Scientist: How does a small protein grip a surface where leucines, isoleucines and aromatic rings lie beside arginines and lysines? That is the problem posed by this mostly helical site on a putative head-tail joining protein from Lokivirus.

The target sequence is: MGQFDRLRNTATRLITKYGEKVRYINVQDGEEVDGKEWERTEPTKTEHIVPVVFLPNKSSIEQLFQMMQNGNVQTGNEVAYVPTLNFTPSLKDIIIRSDGVERRIKAISPIRPNGDAVVVYKMDIQE

The starting 93-residue binder is: DDDEEEAIKDAKKALKEAKKSAKKNKKLRKFIEKLIEVLEKLEEGKVDKVEVDDDGDITIYEKDDKVSKESREAILNFIAQAFILLLYIFPNQ

The predicted pose of the binder on its target:
């Protein structure tokens, strides 16, 4: 058991149980049609209910991030922390909160505390 | 509910462990100590809400009346946010 495994496992549990349940639409590009390089199949869309922890811009937690990173603050309206998924997230994915507004993903940064398995995805949300 | 009690117990254990590794950072130790206090007061049913200021200082607001399930879940969501921060602080996890 590595140092801070308990912290990591607890973080995952808390996000999974107490994260906001949102509609997550995974969008994958269509494939080329055999013999017709100018033509693609329809994009594949699958819908999932995913627990997400949102950090508002300029939240007190976000300010602690900025302070401890000893550097410039990221820009953006919201940051979403998404647990591991059984599909690969994509920049074309769409997150829909309870307000029904479609949110686009500006950037995805996987978090791998021990260098191997992704624990959480950090997603910069475009409003 | 039973899942909430277990989550709080697990969170307290994780924070007590992290606190031992934060000896060199007094501000981080105080932050972790306050998170433990939030969880202890949540177990007692006393916490109405929690606020954090620009310096990272946590203020706990207590209530004599029964605290709603929505308030308890909001506090646990705040605890989840704090745990995300700690993941970046302790990188050999």

Colleague: It has to cover the greasy surface while accommodating the charges. All structures and binding outcomes here are computed estimates, and none has been measured. Each mutant is compared with the best design so far, the reference.

Scientist: Binder Leu87, in helix 3, rests against target Leu7, Arg8 and Ala11. What does L87Q do to binding?

Colleague: It is predicted to weaken it. Gln87 keeps Arg8 and Ala11 but loses target Leu7. A polar amide probably makes a poor cover for this hydrophobic spot.

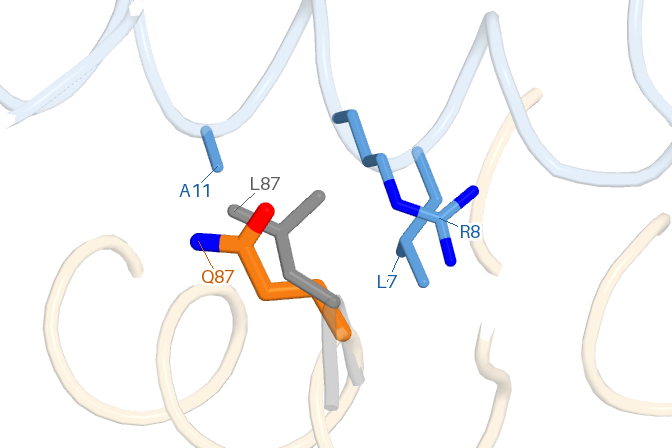
L87Q beside target Leu7, Arg8 and Ala11, with the old side chain gray, the new one orange and target residues blue. Dashes in these pictures mark polar contacts in a single prediction; the text goes by what most predictions agree on, which may be fewer bonds.

Scientist: Binder Ala7, in helix 1, only grazes target Arg13, Leu14 and Tyr18. How would you characterise A7L?

Colleague: Favourable in the prediction, so it becomes the reference. The leucine packs against all three, apparently filling space that a methyl group leaves open. Binder Glu4 also gains a hydrogen bond to target Tyr18.

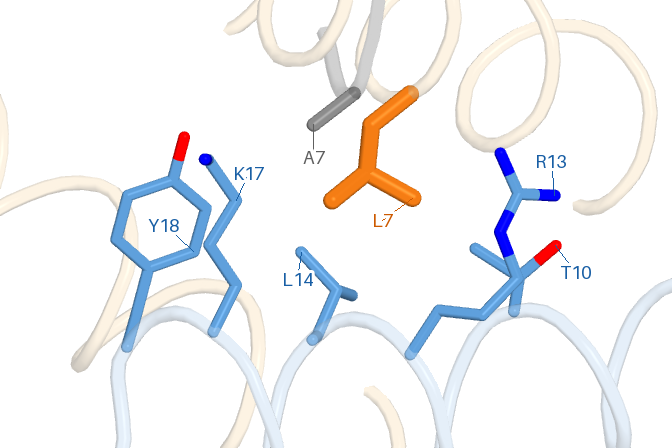
A7L with target Arg13, Leu14 and Tyr18.

Scientist: Does L87M+Y88Q enhance affinity? Binder Leu87 touches target Leu7, Arg8 and Ala11, while its neighbour Tyr88 packs against and hydrogen-bonds to target Tyr81.

Colleague: Yes, predicted affinity rises, and both swaps are carried forward. Met87 keeps target Leu7 and Arg8 and reaches Val119 and Val120, while Gln88 meets target Ile111. Methionine's flexible, nonpolar chain may suit this spot, but neither swap is isolated.

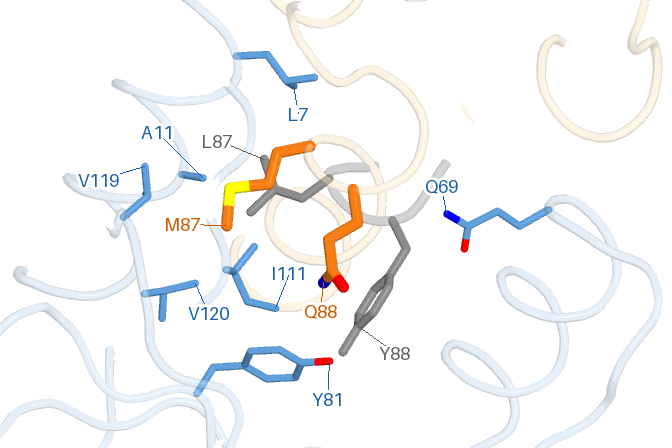
L87M+Y88Q with target Leu7, Tyr81, Ile111, Val119 and Val120.

Scientist: Binder Asp10, in helix 1, forms a salt bridge with target Arg13. Would D10E be an upgrade?

Colleague: More of a wash, by the model. Glu10 pairs with target Arg6 instead, and binder Glu6 takes over Arg13. The charges seem simply to change partners.

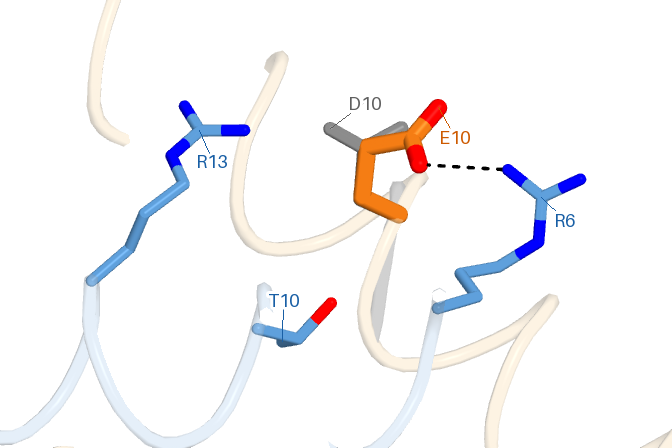
D10E with target Arg6 and Arg13.

Scientist: Binder Asp3, early in that helix, pairs with target Lys17. What follows from D3E?

Colleague: Predicted binding is essentially unchanged. Glutamate keeps the salt bridge, presumably because the flexible lysine accommodates either length of acid.

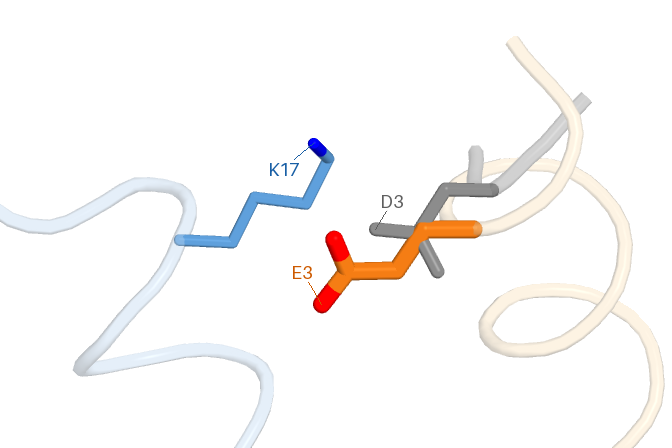
D3E with target Lys17.

Scientist: How do you rate D55E+F83K? Binder Asp55, in a loop, brushes target Leu64. Phe83, in helix 3, lies against target Leu7, Thr10, Ala11 and Leu14.

Colleague: Strongly unfavourable in the prediction, with no reliable placement of the binder. Putting a charge where the ring covers a hydrophobic patch is the likelier cause, though the loop swap could contribute.

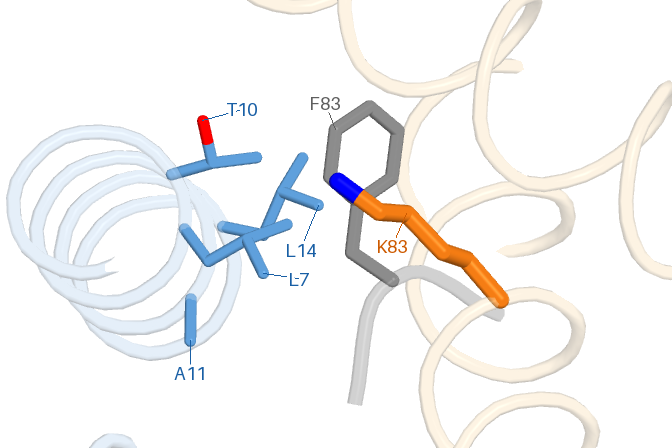
The F83K site with target Leu7, Thr10, Ala11 and Leu14.

Scientist: Does E6Q+L7F improve on the reference? Binder Glu6 scarcely reaches target Arg13, and binder Leu7 sits against target Arg13, Leu14 and Tyr18.

Colleague: No, expected affinity falls sharply, and the binding arrangement is too uncertain to read contacts from. The rigid ring may not fit where leucine does, but an acid near an arginine is lost too.

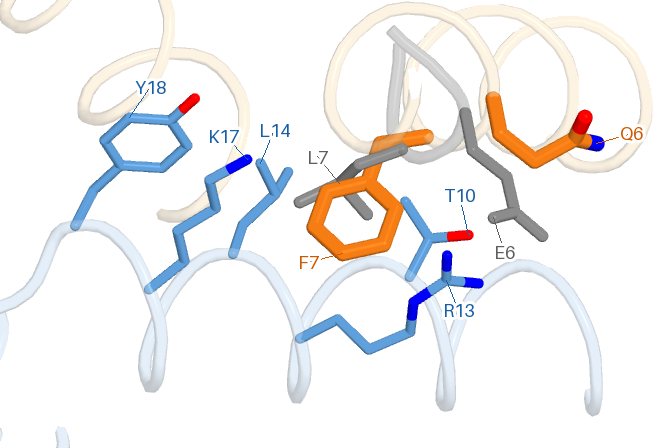
The E6Q+L7F sites with target Arg13, Leu14 and Tyr18.

Scientist: Suppose we take A11G+I89T. Binder Ala11, in helix 1, skims target Thr10, and Ile89, in helix 3, contacts target Phe65 and Gln69. Is that a step up?

Colleague: No, it is predicted to be about even. Gly11 still skims the threonine, while Thr89 has no consistent partner. That suggests the isoleucine's contacts contribute little.

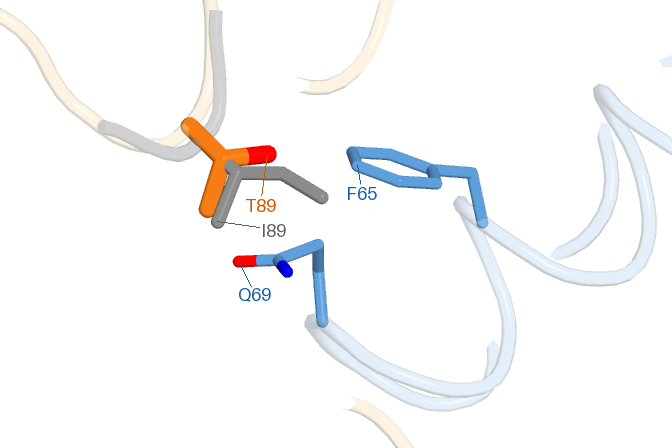
I89T with target Phe65 and Gln69.

Scientist: What is the consequence of L7A+Q81S? Binder Leu7 covers target Arg13, Leu14 and Tyr18, and Gln81, in helix 3, meets target Val53 and Leu55.

Colleague: Modelled binding weakens. Ala7 keeps only target Tyr18, Ser81 hardly reaches its neighbours, and binder Glu4 loses its hydrogen bond. This fits the earlier gain from leucine, although shortening Gln81 may cost something too.

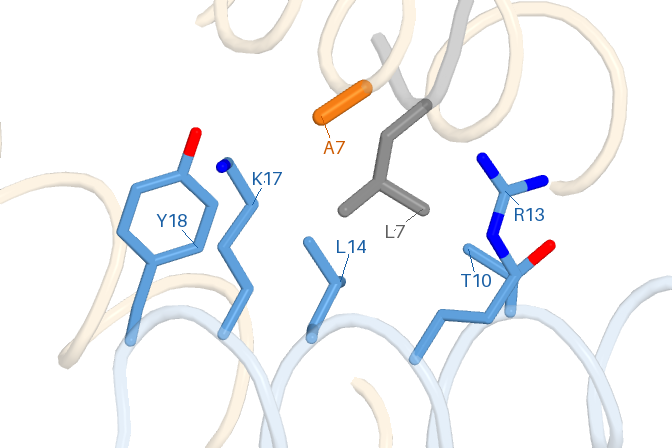
L7A with target Arg13, Leu14 and Tyr18.

Scientist: How would you describe L76V+I89G? Both are in binder helix 3, with Leu76 against target Tyr18 and Ile89 against target Phe65 and Gln69.

Colleague: Unfavourable, as computed. Val76 still touches the tyrosine, but Gly89 has no lasting contact. Binder Glu73 and Asn77 lose target Tyr18, and binder Asp3 loses its salt bridge. Valine and glycine both favour helices less than the residues they replace, so either might unsettle this one.

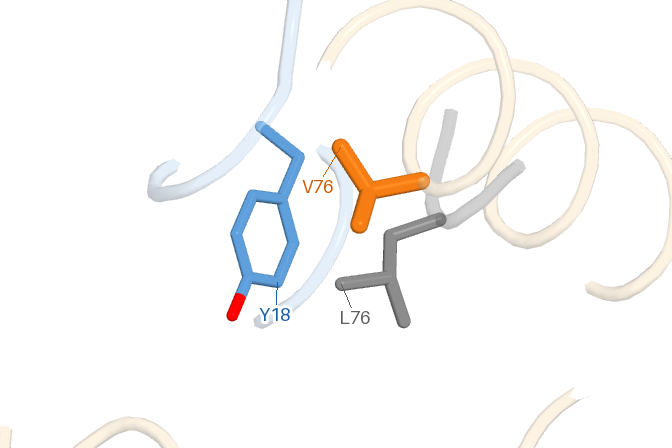
L76V with target Tyr18.

Scientist: Does L76M, replacing that same leucine on target Tyr18, raise affinity?

Colleague: No, predicted affinity is comparable. Methionine also packs on the ring, so a similarly sized, helix-friendly hydrophobic residue seems to serve equally well.

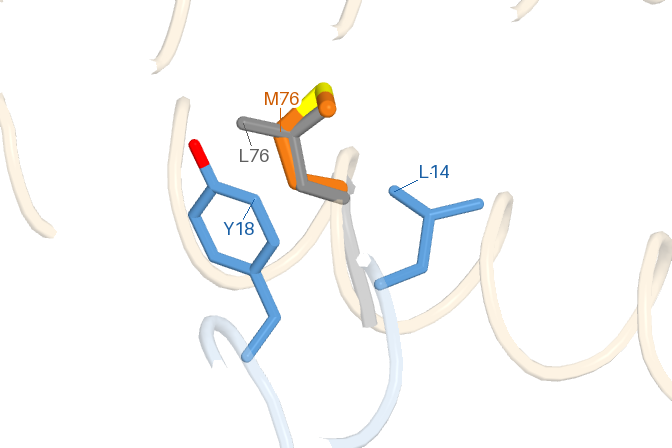
L76M with target Leu14 and Tyr18.

Scientist: Binder Phe31, in helix 2, contacts target Ile61, Leu64 and Phe65. Would F31I be an upgrade?

Colleague: The model calls it a draw. Ile31 keeps target Leu64 and Phe65 and trades Ile61 for Met68. This greasy surface apparently doesn't require an aromatic partner.

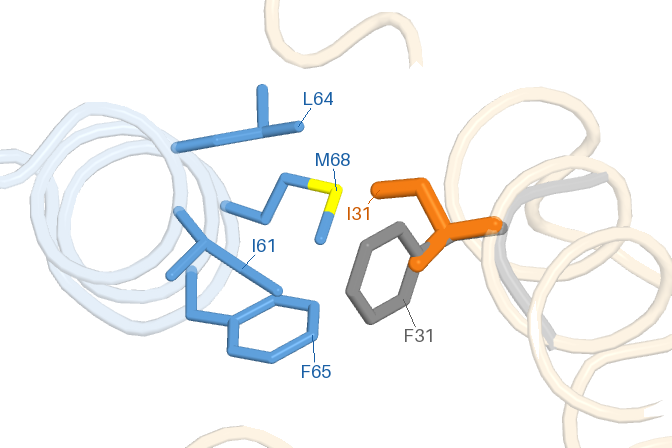
F31I with target Ile61, Leu64, Phe65 and Met68.

Scientist: What happens with A14W+I89F? Binder Ala14, in helix 1, sits against target Arg6 and Leu7, and binder Ile89 against target Phe65 and Gln69.

Colleague: Binding is predicted to become much weaker. Trp14 touches only target Leu7, and Phe89 finds no stable partner. Binder Lys13 loses target Arg6, and binder Ser21 loses its hydrogen bond to target Gln3. Tryptophan may wedge the helices apart, though the phenylalanine could share the blame.

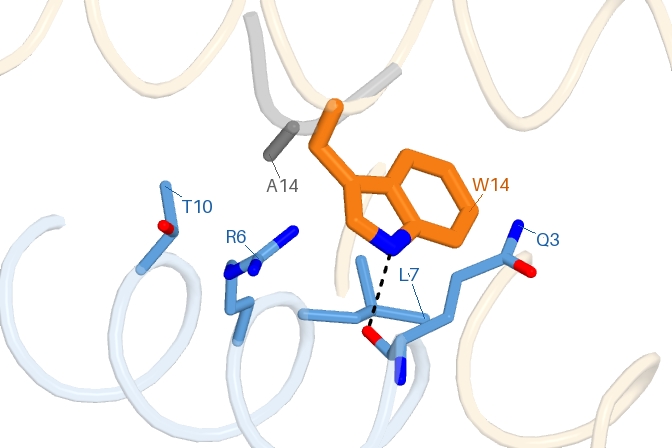
A14W with target Gln3, Arg6, Leu7 and Thr10.

Scientist: Binder Leu86, in helix 3, leans on target Leu7. What is your assessment of L86R?

Colleague: Predicted binding suffers badly, and no trustworthy complex emerges. Arginine probably brings a charge into hydrophobic packing, on a target helix that is already positive.

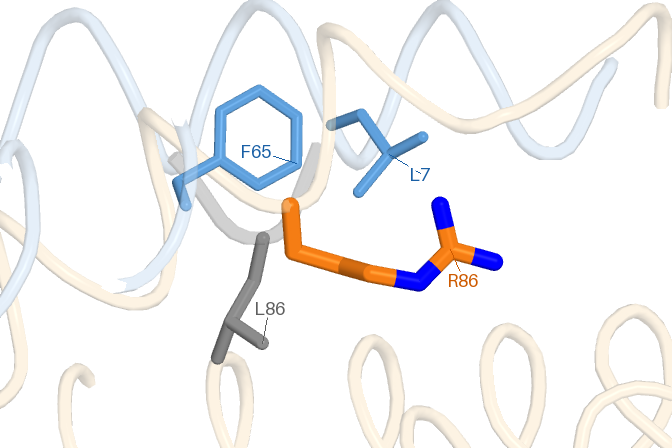
The L86R site with target Leu7 and Phe65.

Scientist: Binder Glu17, in helix 1, forms a salt bridge with target Arg6. Does E17D bind more tightly?

Colleague: No, about equally in the model. Aspartate keeps the bridge, so charge seems to matter more than reach. Binder Asp3 loses its bridge to target Lys17 without evident cost.

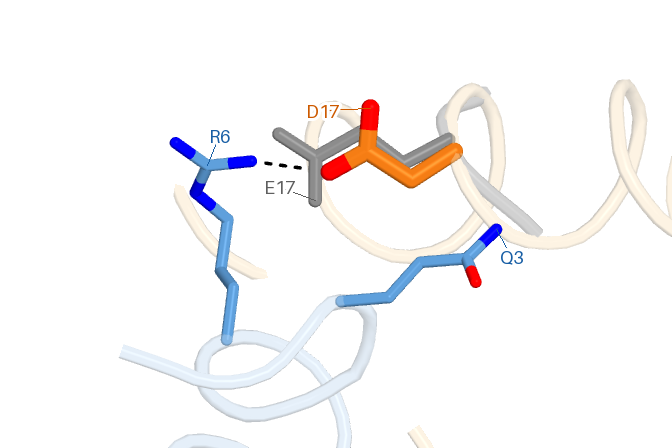
E17D with target Gln3 and Arg6.

Scientist: Suppose we swap in E73Q, where binder helix 3 rests on target Tyr18. Is that an improvement?

Colleague: No real difference is predicted. Glutamine packs on the tyrosine too, suggesting that this contact doesn't depend on charge.

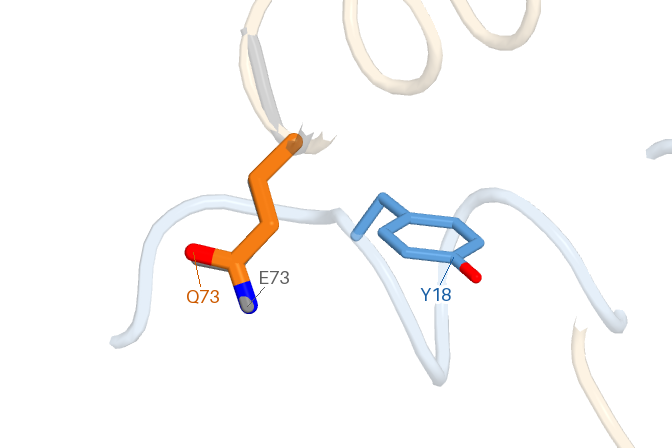
E73Q with target Tyr18.

Scientist: What does I84A+P91E do? In binder helix 3, Ile84 meets target Ile15, Val53 and Tyr81, and Pro91 touches target Pro113.

Colleague: Predicted binding strengthens, making this the reference. Ala84 contacts target Val53, Leu55 and Tyr81, binder Ala80 picks up target Ile15, and Glu91 forms a salt bridge with target Lys122. The smaller residue may let the helix settle closer, or the new charge pair may drive the gain.

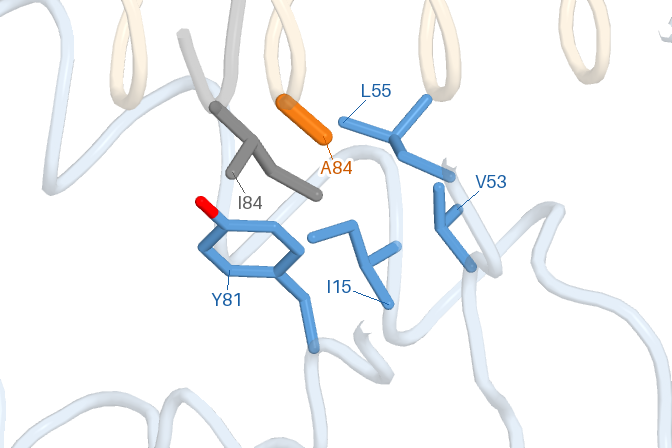
I84A with target Ile15, Val53, Leu55 and Tyr81.

Scientist: How would you characterise R72M+Q81R? Both lie in binder helix 3, where Arg72 has no regular target partner and Gln81 touches target Val53.

Colleague: Neutral in the prediction. Met72 also lacks a partner. Arg81 keeps target Val53, packs against Met68 and hydrogen-bonds to its backbone. The contacts don't explain why that brings no gain.

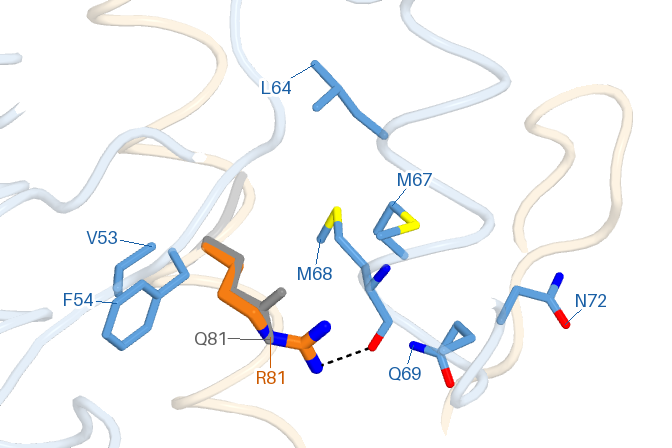
Q81R with target Val53 and Met68.

Scientist: Which design comes out best, then?

Colleague: The one carrying A7L+I84A+L87M+Y88Q+P91E. It is predicted to bind far better than the start, with a confidently modelled interface.

Its sequence is: DDDEEELIKDAKKALKEAKKSAKKNKKLRKFIEKLIEVLEKLEEGKVDKVEVDDDGDITIYEKDDKVSKESREAILNFIAQAFALLMQIFENQ

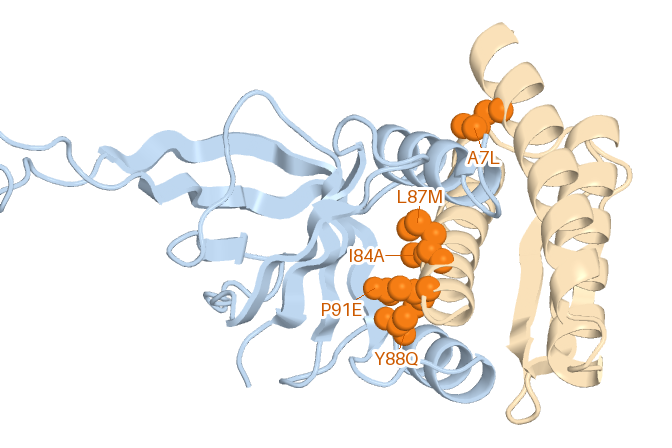
The final complex, with the target pale blue, the binder pale orange and side chains that differ from the start as orange spheres.

Scientist: And what does this target want from a binder?

Colleague: The predictions favour hydrophobic cover for the target helix bearing Leu7, Ala11, Leu14 and Tyr18. On the binder, that means leucine at 7, Phe83, Leu86, methionine or leucine at 87, and leucine or methionine at 76. Phenylalanine or isoleucine at 31 serves the target's Phe65 patch. Alanine at 84, facing the target's strands, is favoured together with Glu91, as Gln88 is together with Met87.

Around the edge, binder acids at 3, 10, 17 and 91 meet target Lys17, Arg13, Arg6 and Lys122, and either acid serves at 3, 10 or 17. The predictions argue against arginine at 86 and glutamine at 87. Less certainly, because those swaps come in pairs, they also argue against lysine at 83, large rings at 7 or 14, and valine at 76 combined with glycine at 89.